# Shaping a minibinder against ribosomal protein bS6m

How does a binder grip a surface that is partly greasy and partly charged? The site on Candida small ribosomal subunit protein bS6m, shown here as a sequence that may be one domain, sets a helix beside an exposed strand edge. A partner meets hydrophobic side chains, backbone groups available for hydrogen bonding, and nearby positive charges.

Target sequence: MYYELFAIARITDPLNTAKEATKIASTVGKLILNNRGIIRDITSLGAKPLPQIISKEQERHFQGYHFIIGFDSSPNVQTQLLRTLRRDPRILRSSIMKHDLTHNLNPGTTIEQALRATK

Starting 91-residue binder: DDYEDYEKLSDEEYEKALDELEKLLEELEKSGDDEKFDKFFNLFNRVLRRHVDPLMENFFFDREEFRELFRKDPKSFLKMFREQVKYFKNQ

The two are predicted to dock like this:
């Protein structure tokens, strides 16, 4: 099944805003491959202001690094992946959406819908 | 032809690299030496970078971690990467 992971990573280095996101993407890619999944693409949306201030690890966050990973996996692997991401203190937000539920050409893609939900 | 200049695979080079990756996977099945593994892993990372946003330029898989996976279970490793390479070829 085709899934899209949307995630917002904390920014710990203002001179390298993608630092944590890149590490997380590598971990996710490895988990996908190790569980007989397929990596499709990794898209960066960059450092953006958060639509709401997020408190995590006793800190307030005003920005986050937004990125998307397209992948194929079983539903069990998708669930395992999301559980792993929700435990990661470097991740401010994460969601996984099933892509094939949008067989018709809807006005918004699954990625765009996920981005709108995080505004 | 300096790799430090982030040599980008052309479409032709990319298709050739996919064919070479399949060949290297067959060679790894017959002989799992470190030289063939390194050649495979370097080429795979170049192919994968065509699918990773340039803003995440430090994206990489740890070579020694994947070498250990190959040594522990070569069949599973080869199947994993054959399916990934097959996906890229069918794009």
């Amino acid at each position: 099944m085709y899934y899209e992971l949307f995630a917002i990573a904390r920014i710990t280095d203002p001179l390298n805003t993608a630092k944590e996101a890149t590490k997380i993407a590598s971990t996710v890619g490895k988990l996908i491959l190790n569980n007989r999944g397929i990596i499709r693409d990794i898209t960066s949306l960059g450092a953006k202001p958060l639509p709401q201030i997020i408190s995590k690890e006793q800190e307030r966050h005003f920005q986050g690094y937004h990125f998307i990973i397209g992948f194929d996996s079983s539903p069990n692997v998708q669930t395992q992946l999301l559980r792993t991401l929700r435990r990661d203190p470097r991740i401010l937000r994460s969601s996984i959406m099933k892509h094939d539920l949008t067989h018709n050409l809807n006005p918004g893609t699954t990625i765009e819908q996920a981005l709108r939900a995080t505004k | 032809d300096d790799y430090e200049d982030y040599e980008k695979l052309s479409d032709e080079e990319y298709e050739k690299a996919l064919d070479e990756l399949e060949k290297l996977l067959e060679e790894l099945e017959k002989s799992g030496d470190d030289e063939k593994f390194d050649k495979f892993f370097n080429l795979f990372n170049r192919v994968l970078r065509r699918h990773v946003d340039p803003l995440m330029e430090n994206f990489f898989f740890d070579r020694e971690e994947f070498r250990e996976l190959f040594r522990k279970d070569p069949k599973s490793f080869l199947k994993m990467f054959r399916e990934q390479v097959k996906y890229f070829k069918n794009q």

All structures and binding effects here are computed predictions, not measurements.

Initially, a binder loop runs along target Ile42 to Ser44 and crosses the target helix. The binder's third helix meets target Lys30, and its fourth spans target Leu33 to Arg40. Each round makes substitutions in the baseline, the best binder so far.

## Round 1: F60W and E83L

When it comes to F60W with E83L, predicted binding gets worse. Binder loop residue 60 hydrogen-bonds to target Ser26 through its backbone, which tryptophan preserves. Binder residue 83, in the fourth helix, only grazes target Ile38 either way. These contacts leave the loss unexplained.

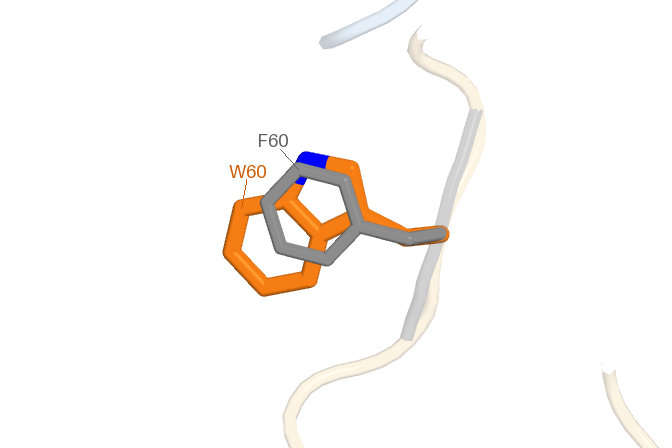
F60W, with no target residue near enough to draw; close-ups show old side chains gray, new ones orange and target residues blue. In every panel, a dashed line is a polar contact in that particular model; the text goes by what most predictions agree on, which may be fewer bonds.

## Round 2: D53E and E65F

If D53E with E65F is tested, it should come out far behind the baseline. The longer binder Glu53 keeps the backbone pairing with target Ile42 but loses aspartate's hydrogen bond to the target Ser44 backbone. Binder Phe65 rests against target Lys30 without glutamate's salt bridge. Binder Asp62 takes up that bridge, apparently without making good the losses.

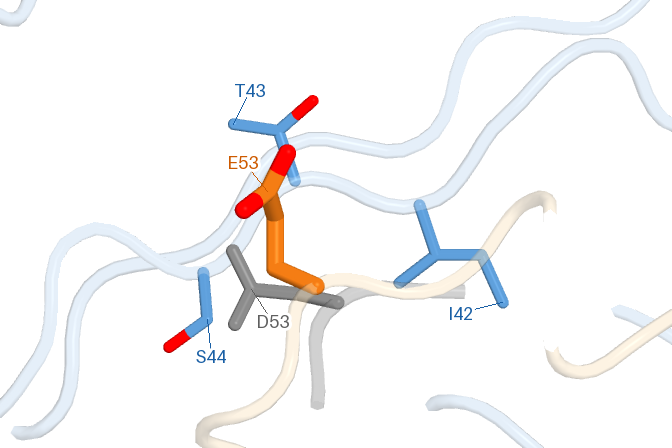
D53E beside target Ile42, Thr43 and Ser44.

## Round 3: L69F and F88T

The modelled interaction between the target and the L69F/F88T variant suffers greatly. Binder residue 69, in the third helix, still only brushes target Asn34, while binder residue 88 loses its slight contact with target Ile39 and Arg40. With so little changing at the interface, the cause may lie in the binder's own packing.

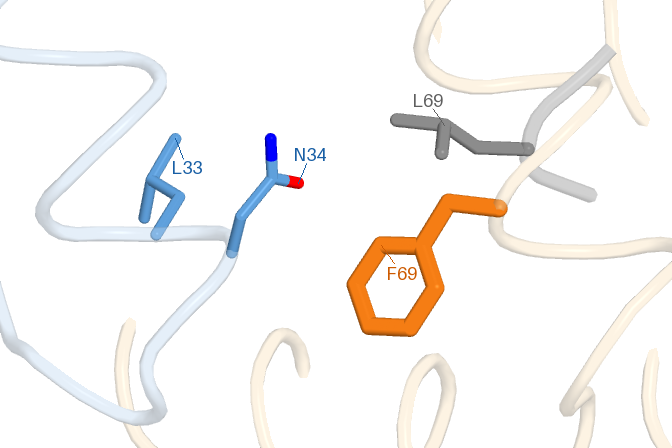
L69F near target Leu33 and Asn34.

## Round 4: H51V and Y87M

Judged against the baseline, H51V with Y87M confers diminished predicted binding. Binder Val51, ending the second helix, retains the backbone bond to target Ile42 and touches target Asp41, but lacks histidine's hydrogen bond to the target Arg40 backbone. Binder Met87 lies on target Ile38 and Arg40 as tyrosine did, though without a flat ring. Either difference could matter.

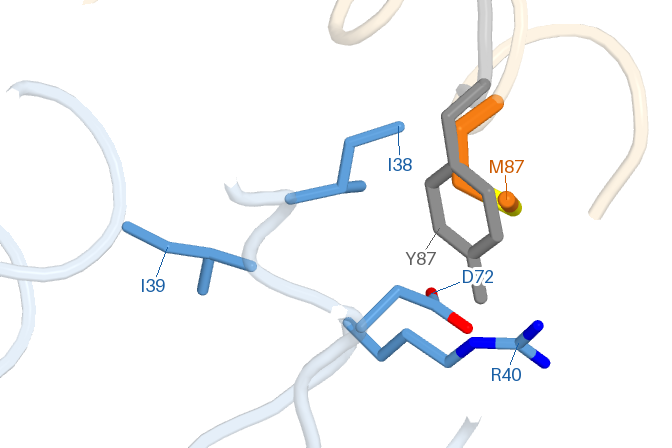
Y87M with target Ile38, Ile39, Arg40 and Asp72.

## Round 5: V52F and E83D

The V52F/E83D variant is expected to associate far less readily than the baseline. Binder Val52 sits against target Ile42, and phenylalanine spreads onto target Ile39 and Asp41 too. Binder Asp83 stays peripheral. More contact need not mean a better fit: the ring may crowd the neighboring backbone pairing.

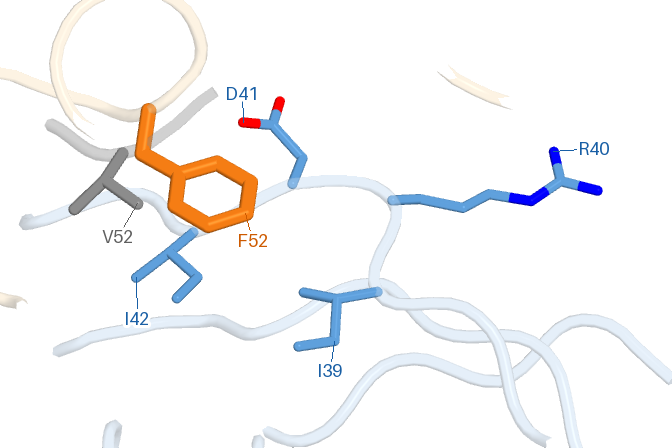
V52F against target Ile39, Arg40, Asp41 and Ile42.

## Round 6: V52L and D53L

With V52L and D53L, predicted binding gets much worse. No reliable bound arrangement emerges, so new contacts cannot be read. Leucine cannot form binder Asp53's side-chain hydrogen bond, and it favors extended backbone less than valine does, so both substitutions could unsettle the pairing at target Ile42.

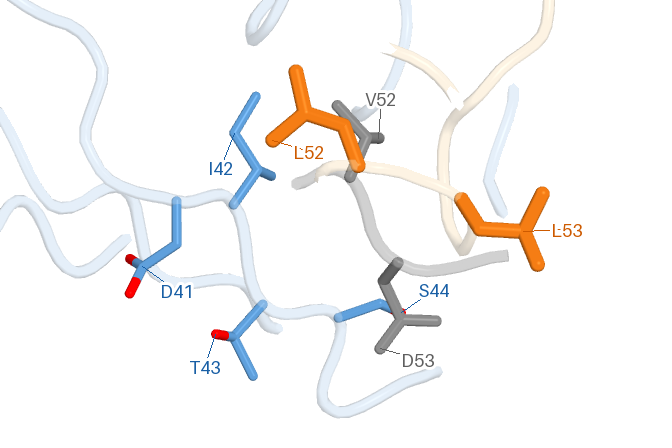
V52L and D53L along target Asp41 to Ser44.

## Round 7: F60L and E83F

Put to the test, F60L with E83F should fall far behind the baseline. The backbone bond to target Ser26 and the glancing contact with target Ile38 persist, while binder Met56 slips off target Thr22. That hardly explains so large a loss, although, as in round 1, a hydrophobic group replaces the charge at binder position 83.

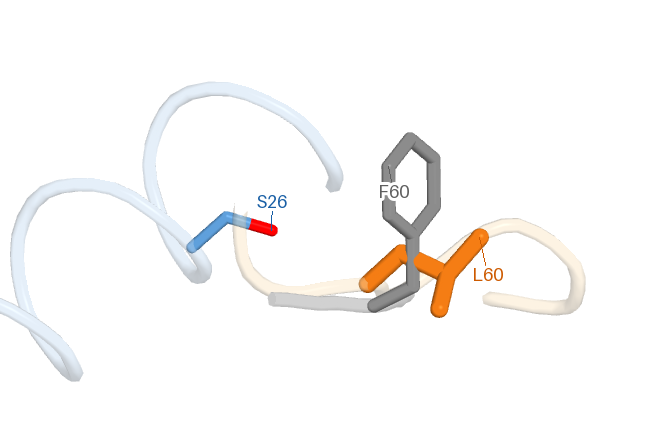
F60L near target Ser26.

## Round 8: E65R and L69F

The computed interaction suffers badly with E65R and L69F, and the binder finds no dependable placement. Binder Arg65 puts a positive charge where glutamate paired with target Lys30, so repulsion is plausible. However, L69F also appears in round 3's large loss and may contribute.

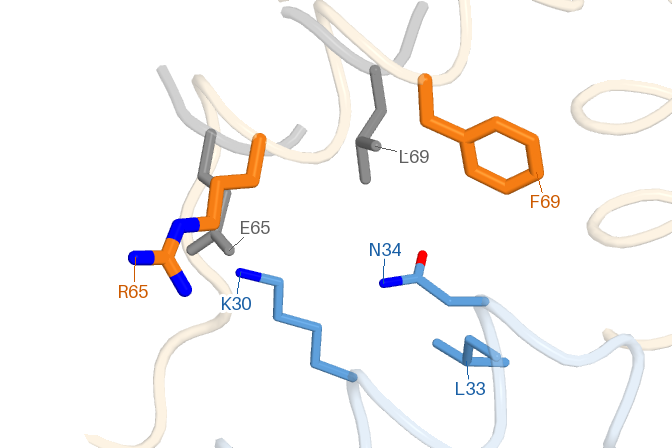
E65R and L69F near target Lys30, Leu33 and Asn34.

## Round 9: F60E and E83D

Judged against the baseline, F60E with E83D confers improved predicted binding. Binder Glu60 keeps the backbone bond to target Ser26, and binder Asp83 still just grazes target Ile38, so direct contacts do not explain the gain. Extra negative charge may suit this basic site, but neither substitution is tested alone. Both enter the baseline.

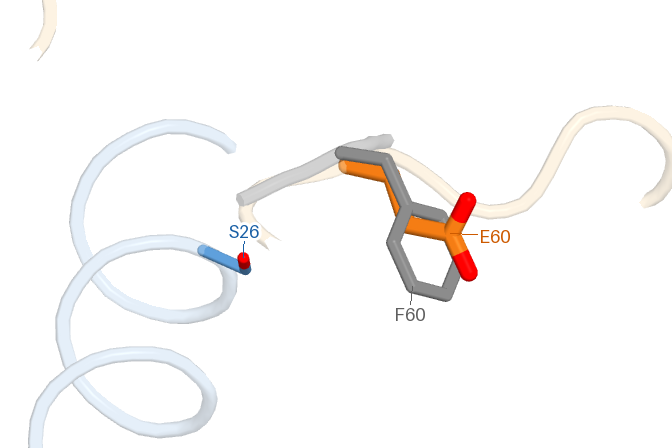
F60E near target Ser26.

## Round 10: M56T and Y87E

The M56T/Y87E variant is predicted to associate much less readily, with no trustworthy bound structure. In the baseline, binder Met56 reaches from the loop to target Ala21, Thr22, Ala25, Ile42 and Phe67. Threonine is probably too short and polar to fill that hollow, while glutamate removes the ring covering target Ile38 and Arg40.

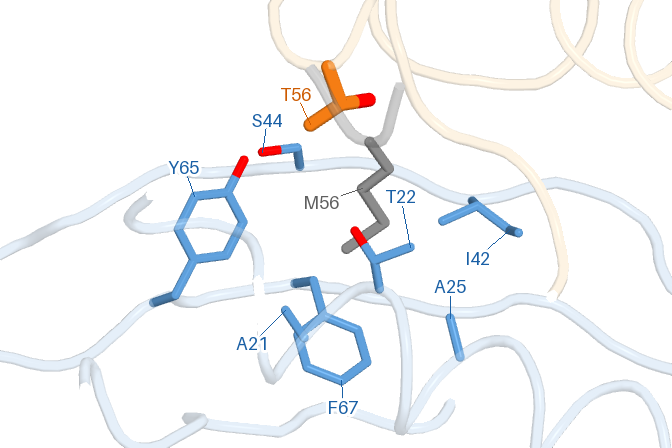
M56T among target Ala21, Thr22, Ala25, Ile42 and Phe67.

## Round 11: K79Q and Y87D

When it comes to K79Q with Y87D, modelled binding drops sharply. Binder Gln79 removes a positive charge beside target Arg36, which now pairs with binder Asp83. Binder Asp87 forms a salt bridge with target Arg40 but also approaches the like-charged target Asp72. That repulsion and the missing ring may outweigh the new bridges.

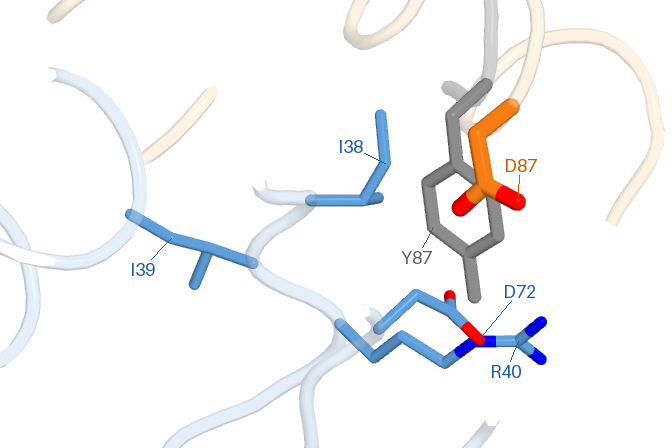
Y87D with target Ile38, Ile39, Arg40 and Asp72.

## Round 12: Q84Y and Y87I

If Q84Y with Y87I is tested, it should trail the baseline by a wide margin. The model cannot place this variant with confidence. Binder Gln84 normally nestles against target Leu33, Ile38 and Ile39 and hydrogen-bonds to the Ile39 backbone, a fit that bulky tyrosine is unlikely to reproduce. Binder Tyr87 is lost too, so the cause is not isolated.

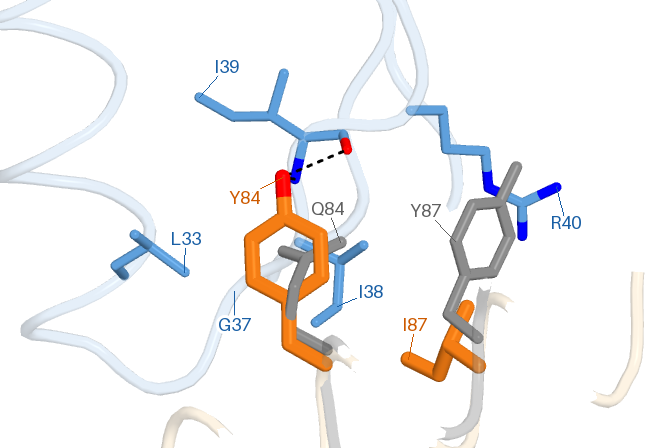
Q84Y and Y87I near target Leu33 and Gly37 to Arg40.

## Round 13: S76E and M80R

The predicted interaction benefits from S76E with M80R, both in the binder's fourth helix. Binder Ser76 had no lasting contact, whereas glutamate forms a salt bridge with target Arg36. Binder Arg80 gives up methionine's contact with target Leu33, but lies along target Asn34 and Arg36 and hydrogen-bonds to the Asn34 backbone. Long polar side chains seem to suit this rim, and both are carried forward.

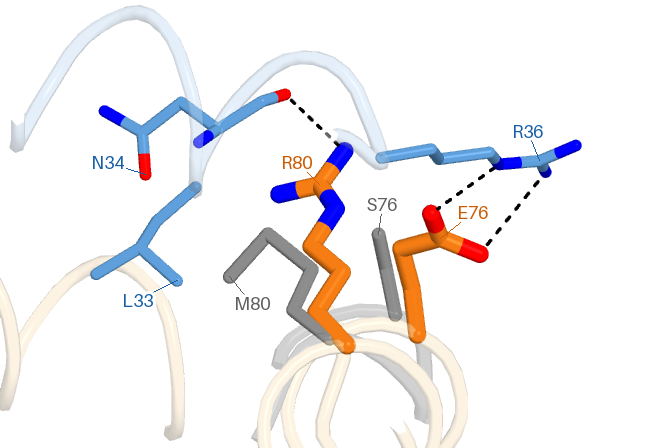
S76E and M80R beside target Leu33, Asn34 and Arg36.

## Round 14: H51T and L69Y

Against this new baseline, H51T with L69Y confers weaker predicted binding. Binder Thr51 keeps the backbone bond to target Ile42, and binder Tyr69 makes fuller contact with target Asn34. The contacts offer no clear cause, though every variant with a ring at binder position 69 has lost ground.

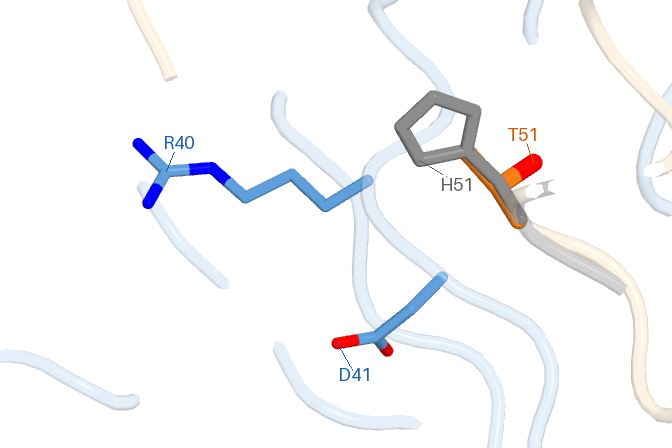
H51T near target Arg40 and Asp41.

## Round 15: L55A and L69D

The L55A/L69D variant is expected to associate about as readily as the baseline. Shortening binder loop residue Leu55 loosens its contact with target Ser44, while binder Asp69 gains a salt bridge to target Lys30. The effects may cancel, or both may be small. The baseline stands.

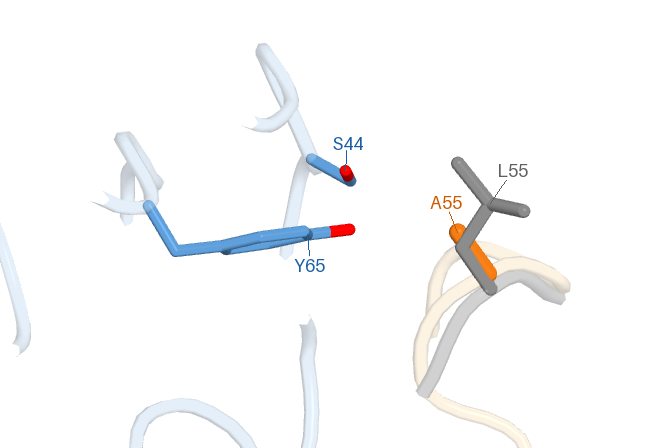
L55A near target Ser44 and Tyr65.

## Round 16: S10N and L69D

With S10N and L69D, predicted binding stays about where it was. Binder residue 10 has no stable target contact before or after, making this nearly a test of L69D alone. Its bridge to target Lys30 apparently adds little, perhaps because binder Glu65 already pairs with that lysine. Neither substitution is kept.

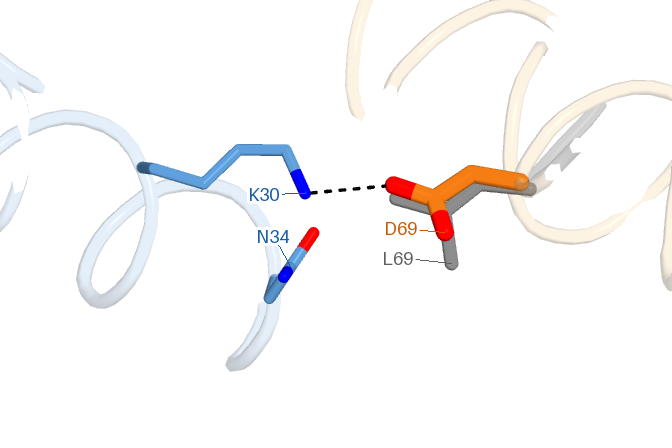
L69D near target Lys30 and Asn34.

## What this target wants from a binder

The best design comes from round 13 and carries F60E, S76E, M80R and E83D. It is predicted to bind better than the starting design, with a confidently modelled interface.

Final sequence: DDYEDYEKLSDEEYEKALDELEKLLEELEKSGDDEKFDKFFNLFNRVLRRHVDPLMENFEFDREEFRELFRKDPKEFLKRFRDQVKYFKNQ

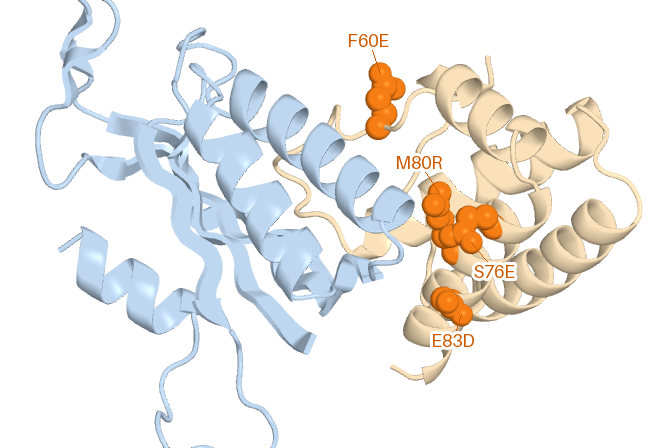
The final complex, with the target pale blue, the binder pale orange and changed side chains as orange spheres.

Because substitutions come in pairs, preferences at single positions remain inferences. The predictions favor keeping binder His51, compact Val52 and short, polar Asp53 along the strand edge at target Ile42 to Ser44. They favor a long hydrophobic residue, binder Met56, between the target's helix and strand, with binder Phe59 and Phe61 covering the helix. Binder Gln84 supplies a hydrogen bond to the target Ile39 backbone, and aromatic Tyr87 covers target Ile38 and Arg40.

Around this core, the predictions favor acidic residues at binder positions 60 and 83, binder Glu65 facing target Lys30, and binder Glu76 with Arg80 at target Asn34 and Arg36. They disfavor added bulk at binder positions 52 and 84, rings at 69, hydrophobic groups at 83, and losing the acid at 65 or the tyrosine at 87. An extra salt bridge is no guarantee of better predicted binding, especially where it costs a well-fitted side chain.